The target is a conserved coiled coil protein from Pseudomonadota, possibly just one domain of it: MDRNAYVDKLKAQIEEWNAEIDKMQAQAHKAQAEARIKYETQLKEMRDQRDQAEEKMREARQASENAWQDMSTSMTAAWDNISDGFRNAMKRFQ

The starting binder is an antibody Fv: VH: EVQLVESGGGLVQPGGSLRLSCAASGFTDDVYWMHWVRQAPGKGLEWVAYIKTFTGNTYYADSVKGRFTISADTSKNTAYLQMNSLRAEDTAVYYCARVDVVVSPFNLALDYWGQGTLVTVSS VL: DIQMTQSPSSLSASVGDRVTITCRASQSIYSYLAWYQQKPGKAPKLLIYSASSLQSGVPSRFSGSRSGTDFTLTISSLQPEDFATYYCQQDYDNANYTFGQGTKVEIK

Here is the predicted structure of the unmutated complex.
């Protein structure tokens, strides 16, 4: 995939994840104490994965064209792990 | 030109075993996901299993857990489905389908399919 | 287990018609939904991924949309080659990729 296309899609995904984090944060603020702890744990996991995605976006933006060609496989593997982690965090409280 | 070709289907008695193969050609990457999807005669699509080749992680539909095993040999560009303790309801055309995650890292859908191999489980 | 309920199960249409197929998820799957086309005797073909993203090489008359747990595949002007069976599939649950039961589009 072209680097600029990768960055654009990653940015769009992060924006969607930020919206999901905001929704979960609002639910956590309304929750009773025990339920709030579960929401806050889920939020931490979601934010951790979102932060890793932002780091990968920065790496992609800073890479030279030659470096990008060498990075695409490792970036794909990292993205798979990050996106699974975010999705699993969302699924734990559904 | 990319291609997926399934093989190993046939007629087998209930309780029997078969091993399906999915041979890939024309692909340039060894980082992909391979799925098996089946379709009983006159029925809809049913997801069966998949493997992520980079990590080796495997996932199965509840209907086949403990009976089917998916694996891949990336050096041979081939994925396998070992089917044990076969039942009549396993009768279907079995498709392999590939997700090329290096080319399309944000697309989880099945964009490459073989033409299928028929498995018939009957007395 | 996430159930995907497609409707209608079949429909008849003429060339040039606007066709709409719906798929409802039994729980939130966000935008983790794909649409496939299958012609008799052939393997399925991916049309739409991530609810609304058009797969490369798929005609622009196909579009997908989401409203909550309701997903819609639209063919803006039906062509002769579009007579087929259409399936939705959720890819939200990475351990259980559930298909809808299918919608057959027939010539009127």
């Amino acid at each position: 995939m072209d680097r600029n296309a990768y960055v654009d899609k990653l940015k769009a995904q992060i924006e969607e994840w930020n919206a999901e984090i905001d929704k979960m944060q609002a639910q956590a603020h309304k929750a009773q104490a025990e339920a709030r702890i579960k929401y806050e744990t889920q939020l931490k996991e979601m934010r951790d994965q979102r932060d890793q995605a932002e780091e990968k976006m920065r790496e992609a933006r800073q890479a030279s064209e030659n470096a990008w060609q060498d990075m695409s496989t490792s970036m794909t593997a990292a993205w798979d792990n990050i996106s699974d982690g975010f999705r699993n965090a969302m699924k734990r409280f559904q | 030109e990319v291609q997926l070709v399934e093989s190993g289907g046939g007629l087998v008695q209930p309780g029997g075993s078969l091993r399906l193969s999915c041979a890939a050609s024309g692909f340039t990457d060894d980082v992909y996901w391979m799925h098996w999807v089946r379709q009983a005669p006159g029925k809809g699509l049913e997801w069966v299993a998949y493997i992520k080749t980079f990590t080796g992680n495997t996932y199965y539909a509840d209907s086949v857990k403990g009976r089917f095993t998916i694996s891949a040999d990336t050096s041979k560009n081939t994925a396998y489905l070992q089917m044990n303790s076969l039942r009549a309801e396993d009768t279907a055309v079995y498709y392999c389908a590939r997700v090329d995650v290096v080319v399309s890292p944000f697309n989880l859908a099945l964009d490459y399919w073989g033409q299928g191999t028929l498995v018939t489980v009957s007395s | 287990d996430i159930q995907m309920t497609q409707s209608p199960s079949s429909l008849s249409a003429s060339v040039g018609d606007r066709v709409t197929i719906t798929c409802r998820a039994s729980q939130s799957i966000y935008s983790y939904l794909a649409w496939y086309q299958q012609k008799p005797g052939k393997a399925p073909k991916l049309l739409i991924y991530s609810a609304s993203s058009l797969q490369s090489g798929v005609p622009s008359r196909f579009s997908g949309s989401r409203s909550g747990t309701d997903f819609t595949l639209t063919i803006s002007s039906l062509q002769p080659e579009d007579f087929a069976t259409y399936y939705c599939q959720q890819d939200y649950d990475n351990a259980n990729y559930t298909f809808g039961q299918g919608t057959k589009v027939e010539i009127k």

The site is largely helical. The heavy chain meets Tyr6, Lys9, Trp79 and the acidic pair Asp80 and Asp84, while the light chain covers Arg87, Met90 and Lys91. Binder residues carry the prefix H: or L:, target residues have none, and numbering is sequential along each chain. Every structure and every change in binding here is a prediction, and nothing has been measured. Each variant is built on and compared with the working design, the best so far.

We begin with H:phenylalanine 106 to arginine, L:aspartate 91 to methionine and L:asparagine 94 to leucine. H:Phe106 lies against Met1, Tyr6, Lys9, Leu10 and Trp79, L:Asp91 makes a backbone hydrogen bond with Arg87, and L:Asn94 bonds to Asp84 and Lys91. The variant ranks far worse, with no reliable pose. A charge in a largely hydrophobic patch is one plausible cause.

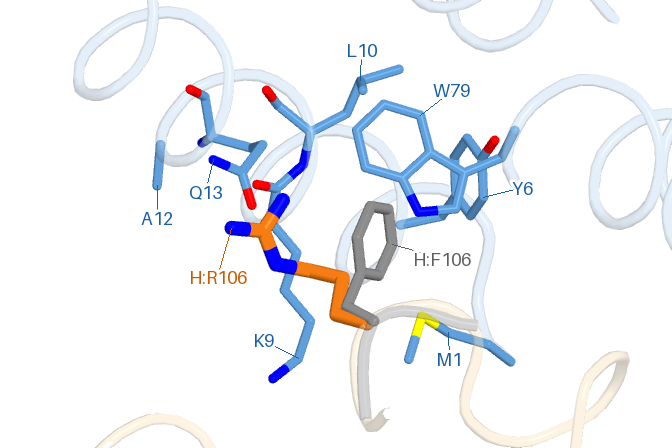
H:phenylalanine 106 to arginine, overlaid on the earlier pose near Tyr6, Lys9 and Trp79, with the old side chain gray, the new one orange and target residues blue. The close-ups each come from a single predicted structure, whose polar contacts are dashed; only those that persist from model to model count as bonds in the text.

Next come H:valine 31 to isoleucine, H:phenylalanine 106 to alanine and L:aspartate 91 to tryptophan. H:Val31 only grazes Thr73. Predicted affinity decreases sharply, and the complex cannot be placed with confidence. Alanine may leave the ring's space empty, or tryptophan may crowd Arg87.

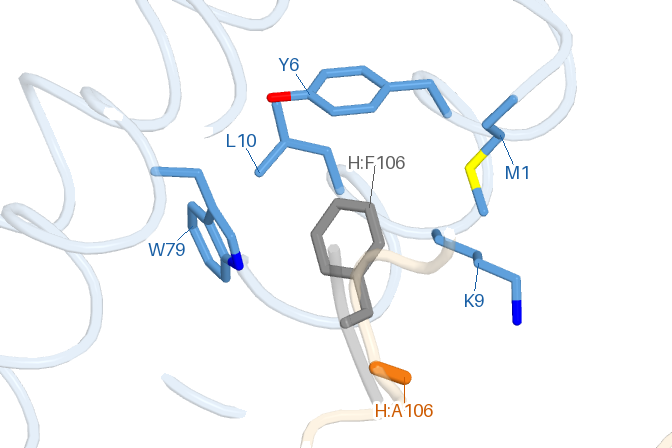
H:phenylalanine 106 to alanine, overlaid on the earlier pose near Tyr6, Leu10 and Trp79.

Now take H:leucine 108 to asparagine with L:tyrosine 49 to threonine. The leucine brushes Arg87, and the framework tyrosine hydrogen-bonds to Lys9. This pair ranks far worse, without a dependable pose. Threonine is probably too short to reach Lys9, though either edit could be responsible.

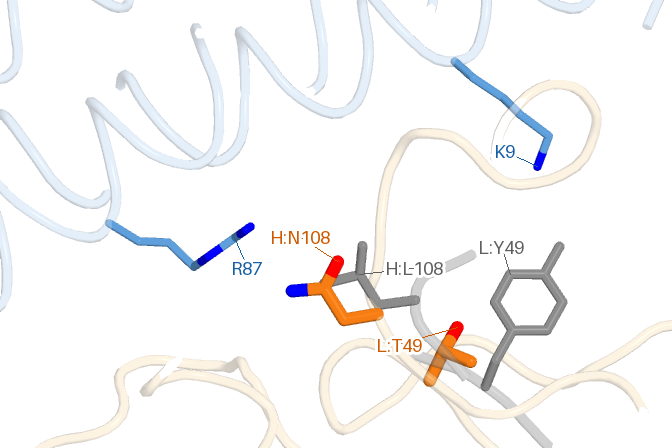
H:leucine 108 to asparagine and L:tyrosine 49 to threonine, with Lys9 and Arg87.

L:serine 31 to isoleucine changes a CDR-L1 residue with no lasting target contact. The variant is predicted to bind far more weakly, and its pose is uncertain. The contacts offer no explanation.

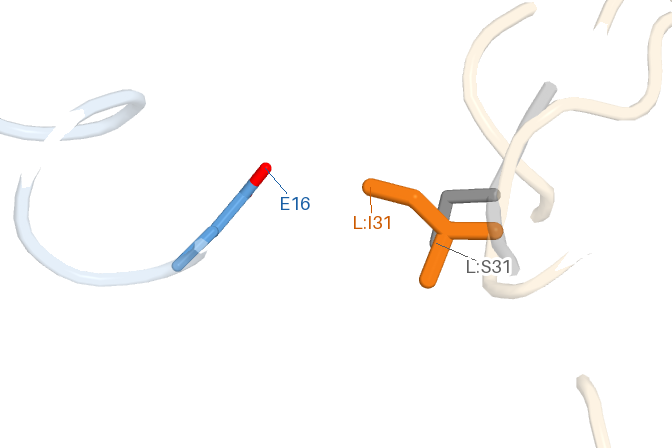
L:serine 31 to isoleucine, with Glu16.

Another variant combines H:phenylalanine 106 to leucine, L:tyrosine 32 to serine and L:asparagine 94 to histidine. L:Tyr32 rests against Arg87, and the other two hold the contacts already described. It ranks far worse, again without a trustworthy pose. Losing two aromatic rings together may remove too much packing surface.

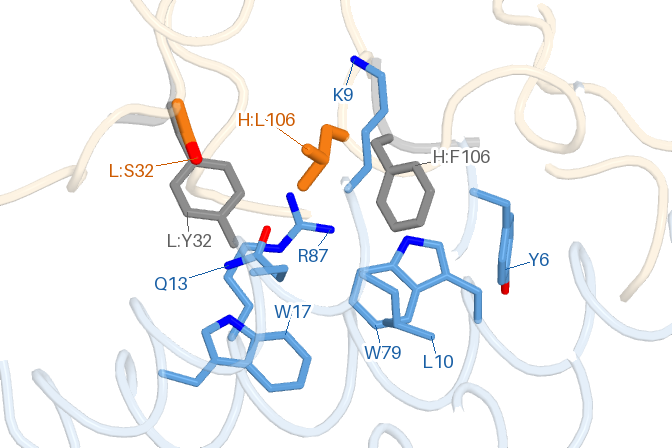
H:phenylalanine 106 to leucine and L:tyrosine 32 to serine, overlaid on the earlier pose near Trp79 and Arg87.

H:aspartate 30 to glutamate lengthens a CDR-H1 side chain that has no regular partner. Predicted affinity is essentially unchanged. Glutamate finds no partner either, and L:Tyr30 loses its hydrogen bond to Gln94.

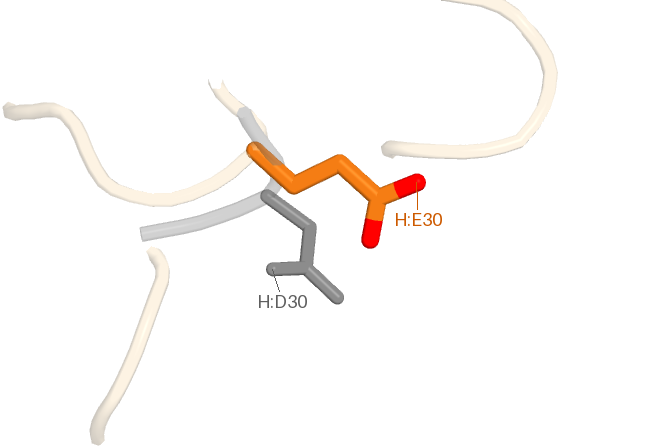
H:aspartate 30 to glutamate, with no target residue close enough to draw.

Consider H:leucine 108 to tyrosine with L:tyrosine 92 to valine. The leucine sits at the edge of Arg87, while L:Tyr92 spreads over Arg87, Met90, Lys91 and Gln94, hydrogen-bonding to the last. Binding is predicted to be far worse, with no convincing pose. Valine probably cannot cover that surface, although the added bulk at H:108 may also matter.

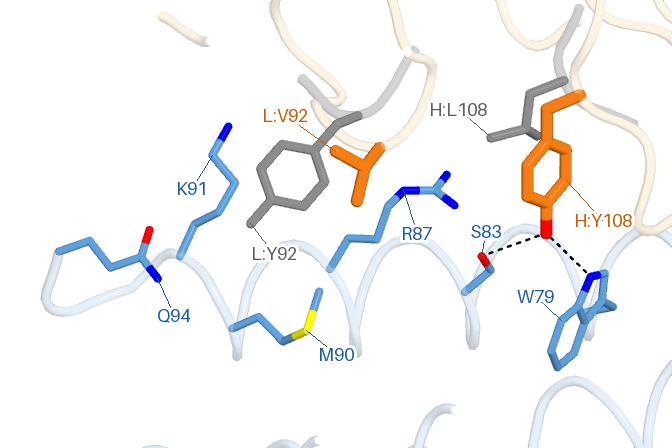
L:tyrosine 92 to valine and H:leucine 108 to tyrosine, with Arg87, Met90, Lys91 and Gln94.

H:tryptophan 33 to histidine replaces a ring that leans on Asp80. The variant ranks about level. Histidine hydrogen-bonds to Asp80, and H:Val31 settles against Thr76 and Ala77, while H:Pro105 leaves Met1 and Tyr6. The gains and losses appear to cancel.

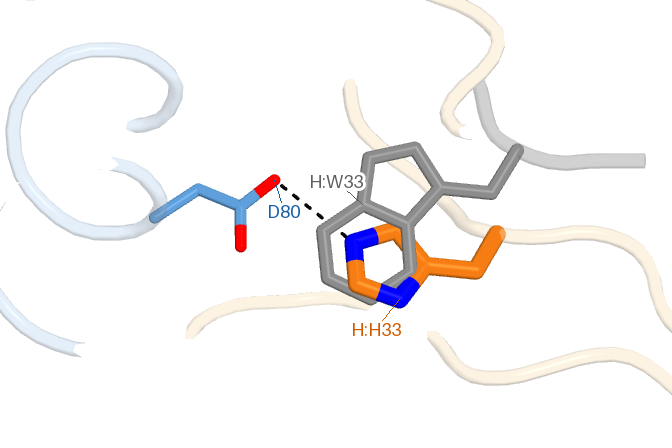
H:tryptophan 33 to histidine, with Asp80.

Now H:aspartate 30 to glutamate and H:tryptophan 33 to histidine come together, joined by H:asparagine 107 to serine. Of the old residues, only the tryptophan has a steady contact, with Asp80. Predicted affinity increases, and all three edits enter the working design. H:His33 again bonds to Asp80, H:Glu30 now reaches Thr73, and H:Ser107 stays clear of the target. Since the first two were neutral alone, the gain may come from serine adjusting CDR-H3 or from the combination.

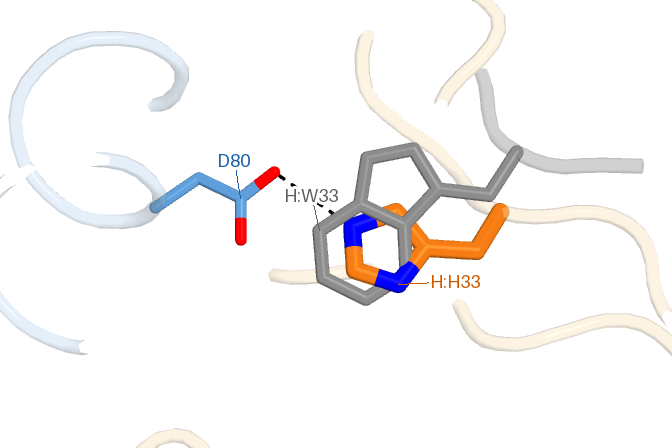
H:tryptophan 33 to histidine, with Asp80.

From here we try H:valine 31 to tyrosine, H:histidine 33 to arginine and L:tyrosine 30 to asparagine. H:Val31 touches Thr73, Thr76 and Ala77, H:His33 bonds to Asp80, and L:Tyr30 lies against Glu20 and Met90. The ranking hardly moves. H:Tyr31 hydrogen-bonds to Asp80, and H:Arg33 forms salt bridges with Asp80 and Asp84. However, H:Lys52 loses its bridge to Asp80 and L:Asn30 makes only faint contact, which may offset the gains.

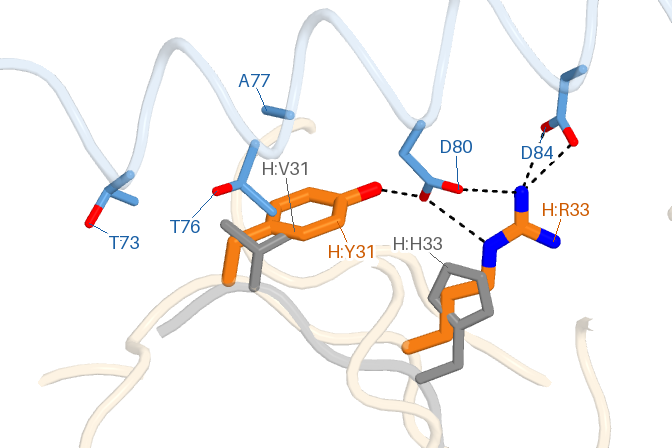
H:valine 31 to tyrosine and H:histidine 33 to arginine, with Thr76, Ala77, Asp80 and Asp84.

L:tyrosine 97 to isoleucine alters a CDR-L3 residue with no persistent target contact. The variant is predicted to bind more tightly, and the edit is carried forward. Isoleucine also stays off the target, but H:Phe106 gains a backbone hydrogen bond with Arg87. Perhaps the smaller side chain lets the neighboring CDR-H3 settle differently.

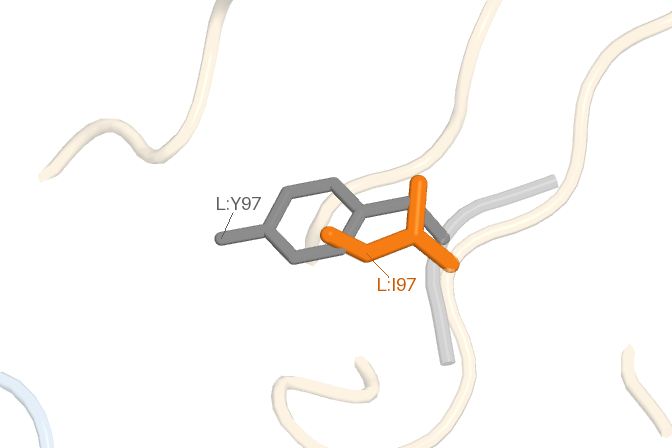
L:tyrosine 97 to isoleucine, with no target residue close enough to draw.

H:proline 105 to methionine changes a residue that now contacts Lys9 and Trp79. Predicted binding stays about the same. Methionine keeps Lys9 and gives up Trp79, so the proline ring seems dispensable here.

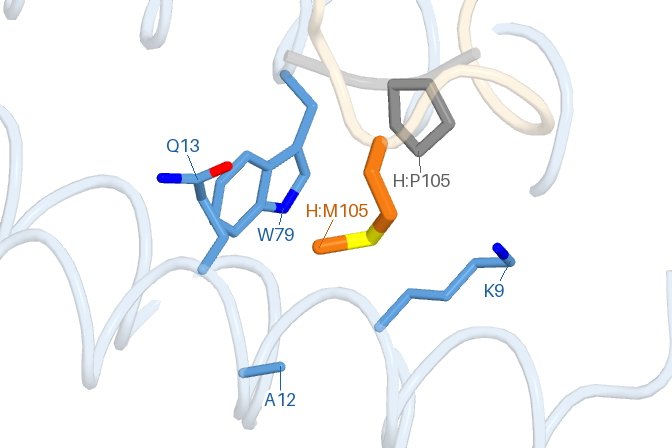
H:proline 105 to methionine, with Lys9 and Trp79.

Then we have H:histidine 33 to arginine, H:leucine 108 to aspartate and L:serine 31 to asparagine. The histidine bonds to Asp80, the leucine now packs against Arg87, and the serine is unengaged. The variant ranks far worse. New salt bridges join H:Arg33 to Asp80 and H:Asp108 to Arg87, and L:Asn31 skims Glu16. But H:Arg33 approaches the like-charged Arg87, and the hydrogen bonds from H:Phe106 to Arg87 and L:Asn94 to Lys91 vanish. The bridges apparently cannot repay those costs.

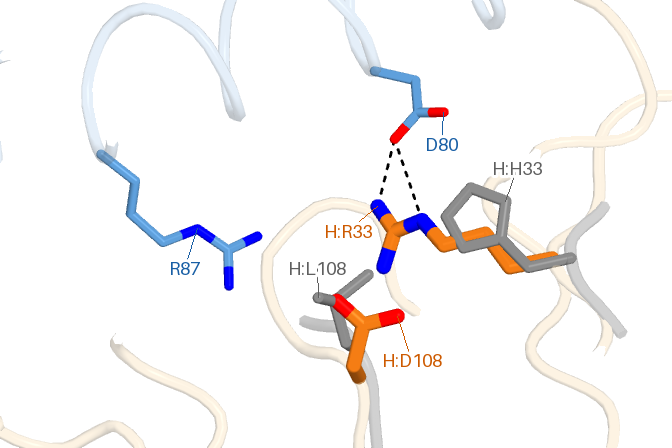
H:histidine 33 to arginine and H:leucine 108 to aspartate, with Asp80 and Arg87.

L:tyrosine 30 to tryptophan enlarges the ring beside Glu20 and Met90. There is little change in predicted affinity. Tryptophan additionally reaches Lys23 and Met24, which suggests that extra surface here is worth little.

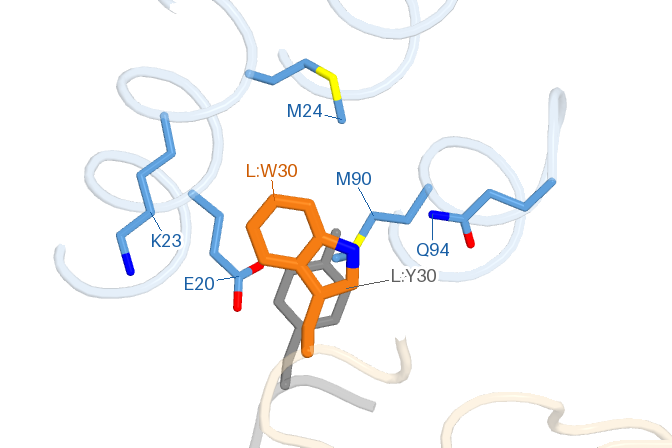
L:tyrosine 30 to tryptophan, with Glu20, Lys23, Met24 and Met90.

Now come H:threonine 28 to aspartate, H:histidine 33 to arginine and H:valine 102 to glycine. The threonine has no stable contact, the histidine holds Asp80, and the valine touches Met1 and makes a backbone hydrogen bond with Lys9. This variant is predicted to bind worse. H:Asp28 finds no partner, and H:Arg33 bridges Asp80 and Asp84 but again nears Arg87. H:Gly102 keeps only glancing contacts, and H:Phe106 loses its bond to Arg87. Repulsion and a looser CDR-H3 could both contribute.

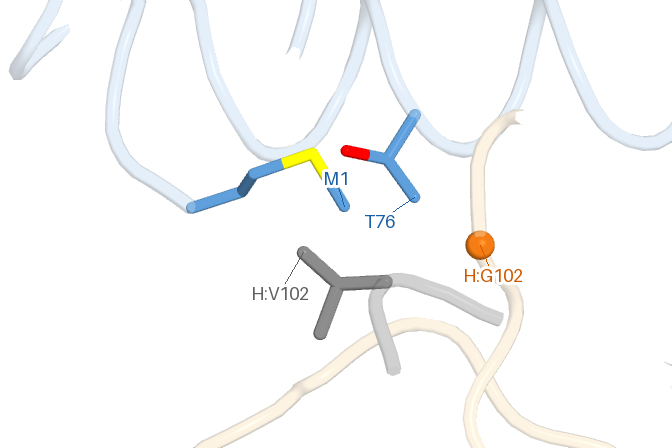
H:valine 102 to glycine, with Met1 and Thr76.

Take H:phenylalanine 106 to glutamate, L:aspartate 91 to lysine and L:aspartate 93 to serine. The ring now sits against Leu10, Gln13, Trp17 and Trp79, while the aspartates form salt bridges with Arg87 and Lys91, respectively. Predicted affinity decreases steeply, and no credible pose emerges. The likely trouble is charge in the ring's patch, together with a basic stretch stripped of its acidic partners.

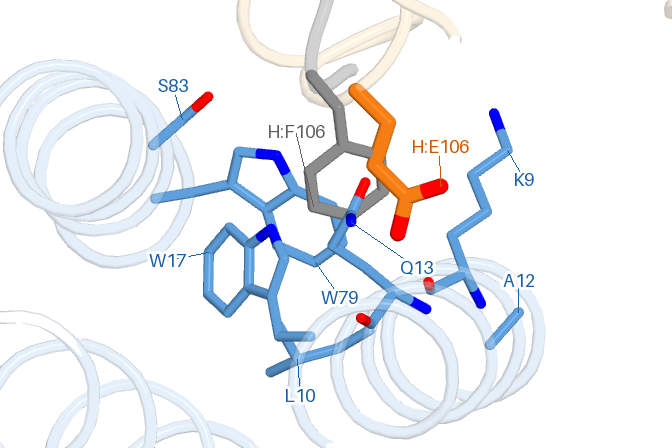
H:phenylalanine 106 to glutamate, overlaid on the earlier pose near Leu10, Trp17 and Trp79.

L:serine 28 to asparagine comes paired with L:tyrosine 32 to leucine. The serine has a backbone hydrogen bond with Gln94, and the tyrosine contacts Arg87 and Met90. The variant ranks better and becomes the working design. L:Asn28 leaves the target, and L:Leu32 keeps only Met90. Meanwhile H:Pro105 gains backbone hydrogen bonds with Trp79 and Ser83, and H:Phe106 trades Trp79 for Phe86. Leucine may make room for CDR-H3, though neither edit is tested alone.

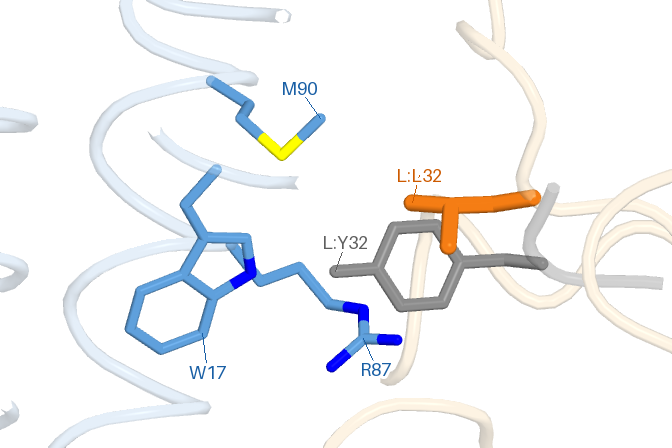
L:tyrosine 32 to leucine, with Trp17, Arg87 and Met90.

On this background we revisit L:serine 31 to isoleucine, where serine still has no steady partner. The variant is predicted to bind more weakly. Isoleucine grazes Glu16 and L:Tyr92 gains a bond to the Lys91 backbone, but L:Tyr30 and L:Leu32 lose interactions with Met90, and H:Pro105 loses its bond to Trp79. The branched side chain may displace CDR-L1.

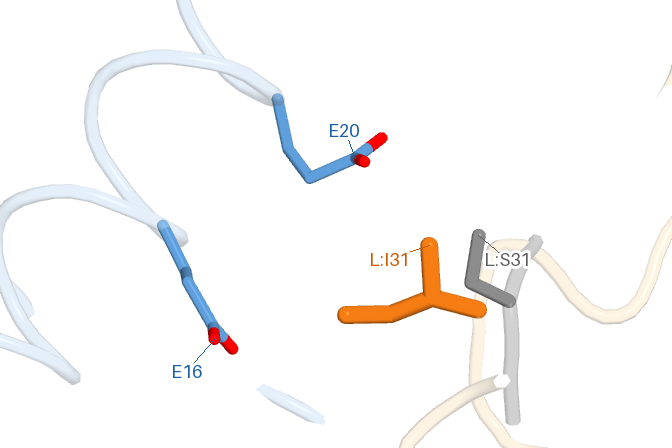
L:serine 31 to isoleucine, with Glu16 and Glu20.

The best design overall carries H:Glu30, H:His33, H:Ser107, L:Asn28, L:Leu32 and L:Ile97, and ranks far better than the start, with a confidently modelled interface: VH: EVQLVESGGGLVQPGGSLRLSCAASGFTDEVYHMHWVRQAPGKGLEWVAYIKTFTGNTYYADSVKGRFTISADTSKNTAYLQMNSLRAEDTAVYYCARVDVVVSPFSLALDYWGQGTLVTVSS VL: DIQMTQSPSSLSASVGDRVTITCRASQNIYSLLAWYQQKPGKAPKLLIYSASSLQSGVPSRFSGSRSGTDFTLTISSLQPEDFATYYCQQDYDNANITFGQGTKVEIK

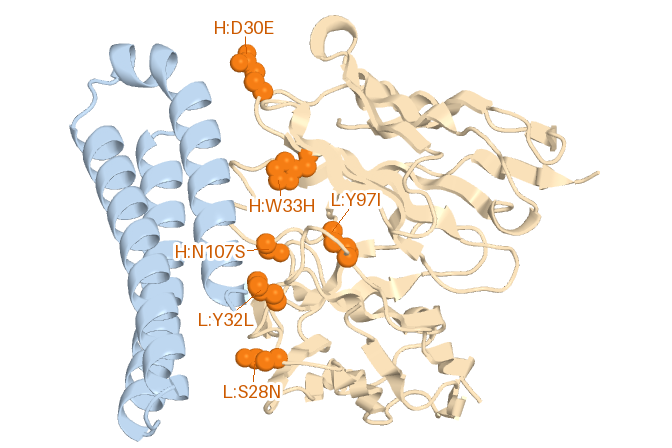
The final complex, with the target pale blue, the binder pale orange and the changed side chains as orange spheres.

So what does this target want? The predictions favor an aromatic ring at H:106, against Trp17, Phe86, Arg87 and Met90, and another at L:92, over Met90 and Lys91. Replacements at both rank far worse, although always alongside other edits. Met90 also accepts a ring at L:30 and leucine at L:32, while valines at H:31 and H:101 cover Thr76. For the polar contacts, the predictions favor H:His33 and H:Lys52 facing Asp80, with the lysine also reaching Asp84, and L:Asp91, L:Asp93 and L:Asn94 facing Arg87 and Lys91. Away from direct contact, they favor isoleucine over tyrosine at L:97 and a small serine at L:31.

They argue against isoleucine at L:31 and, less directly, against charge at H:106, glycine at H:102 and replacing H:Leu108. Arginine at H:33 adds salt bridges but appears in no improved variant, so new contacts seem worth having only when the packing and backbone bonds around Arg87 and Met90 survive.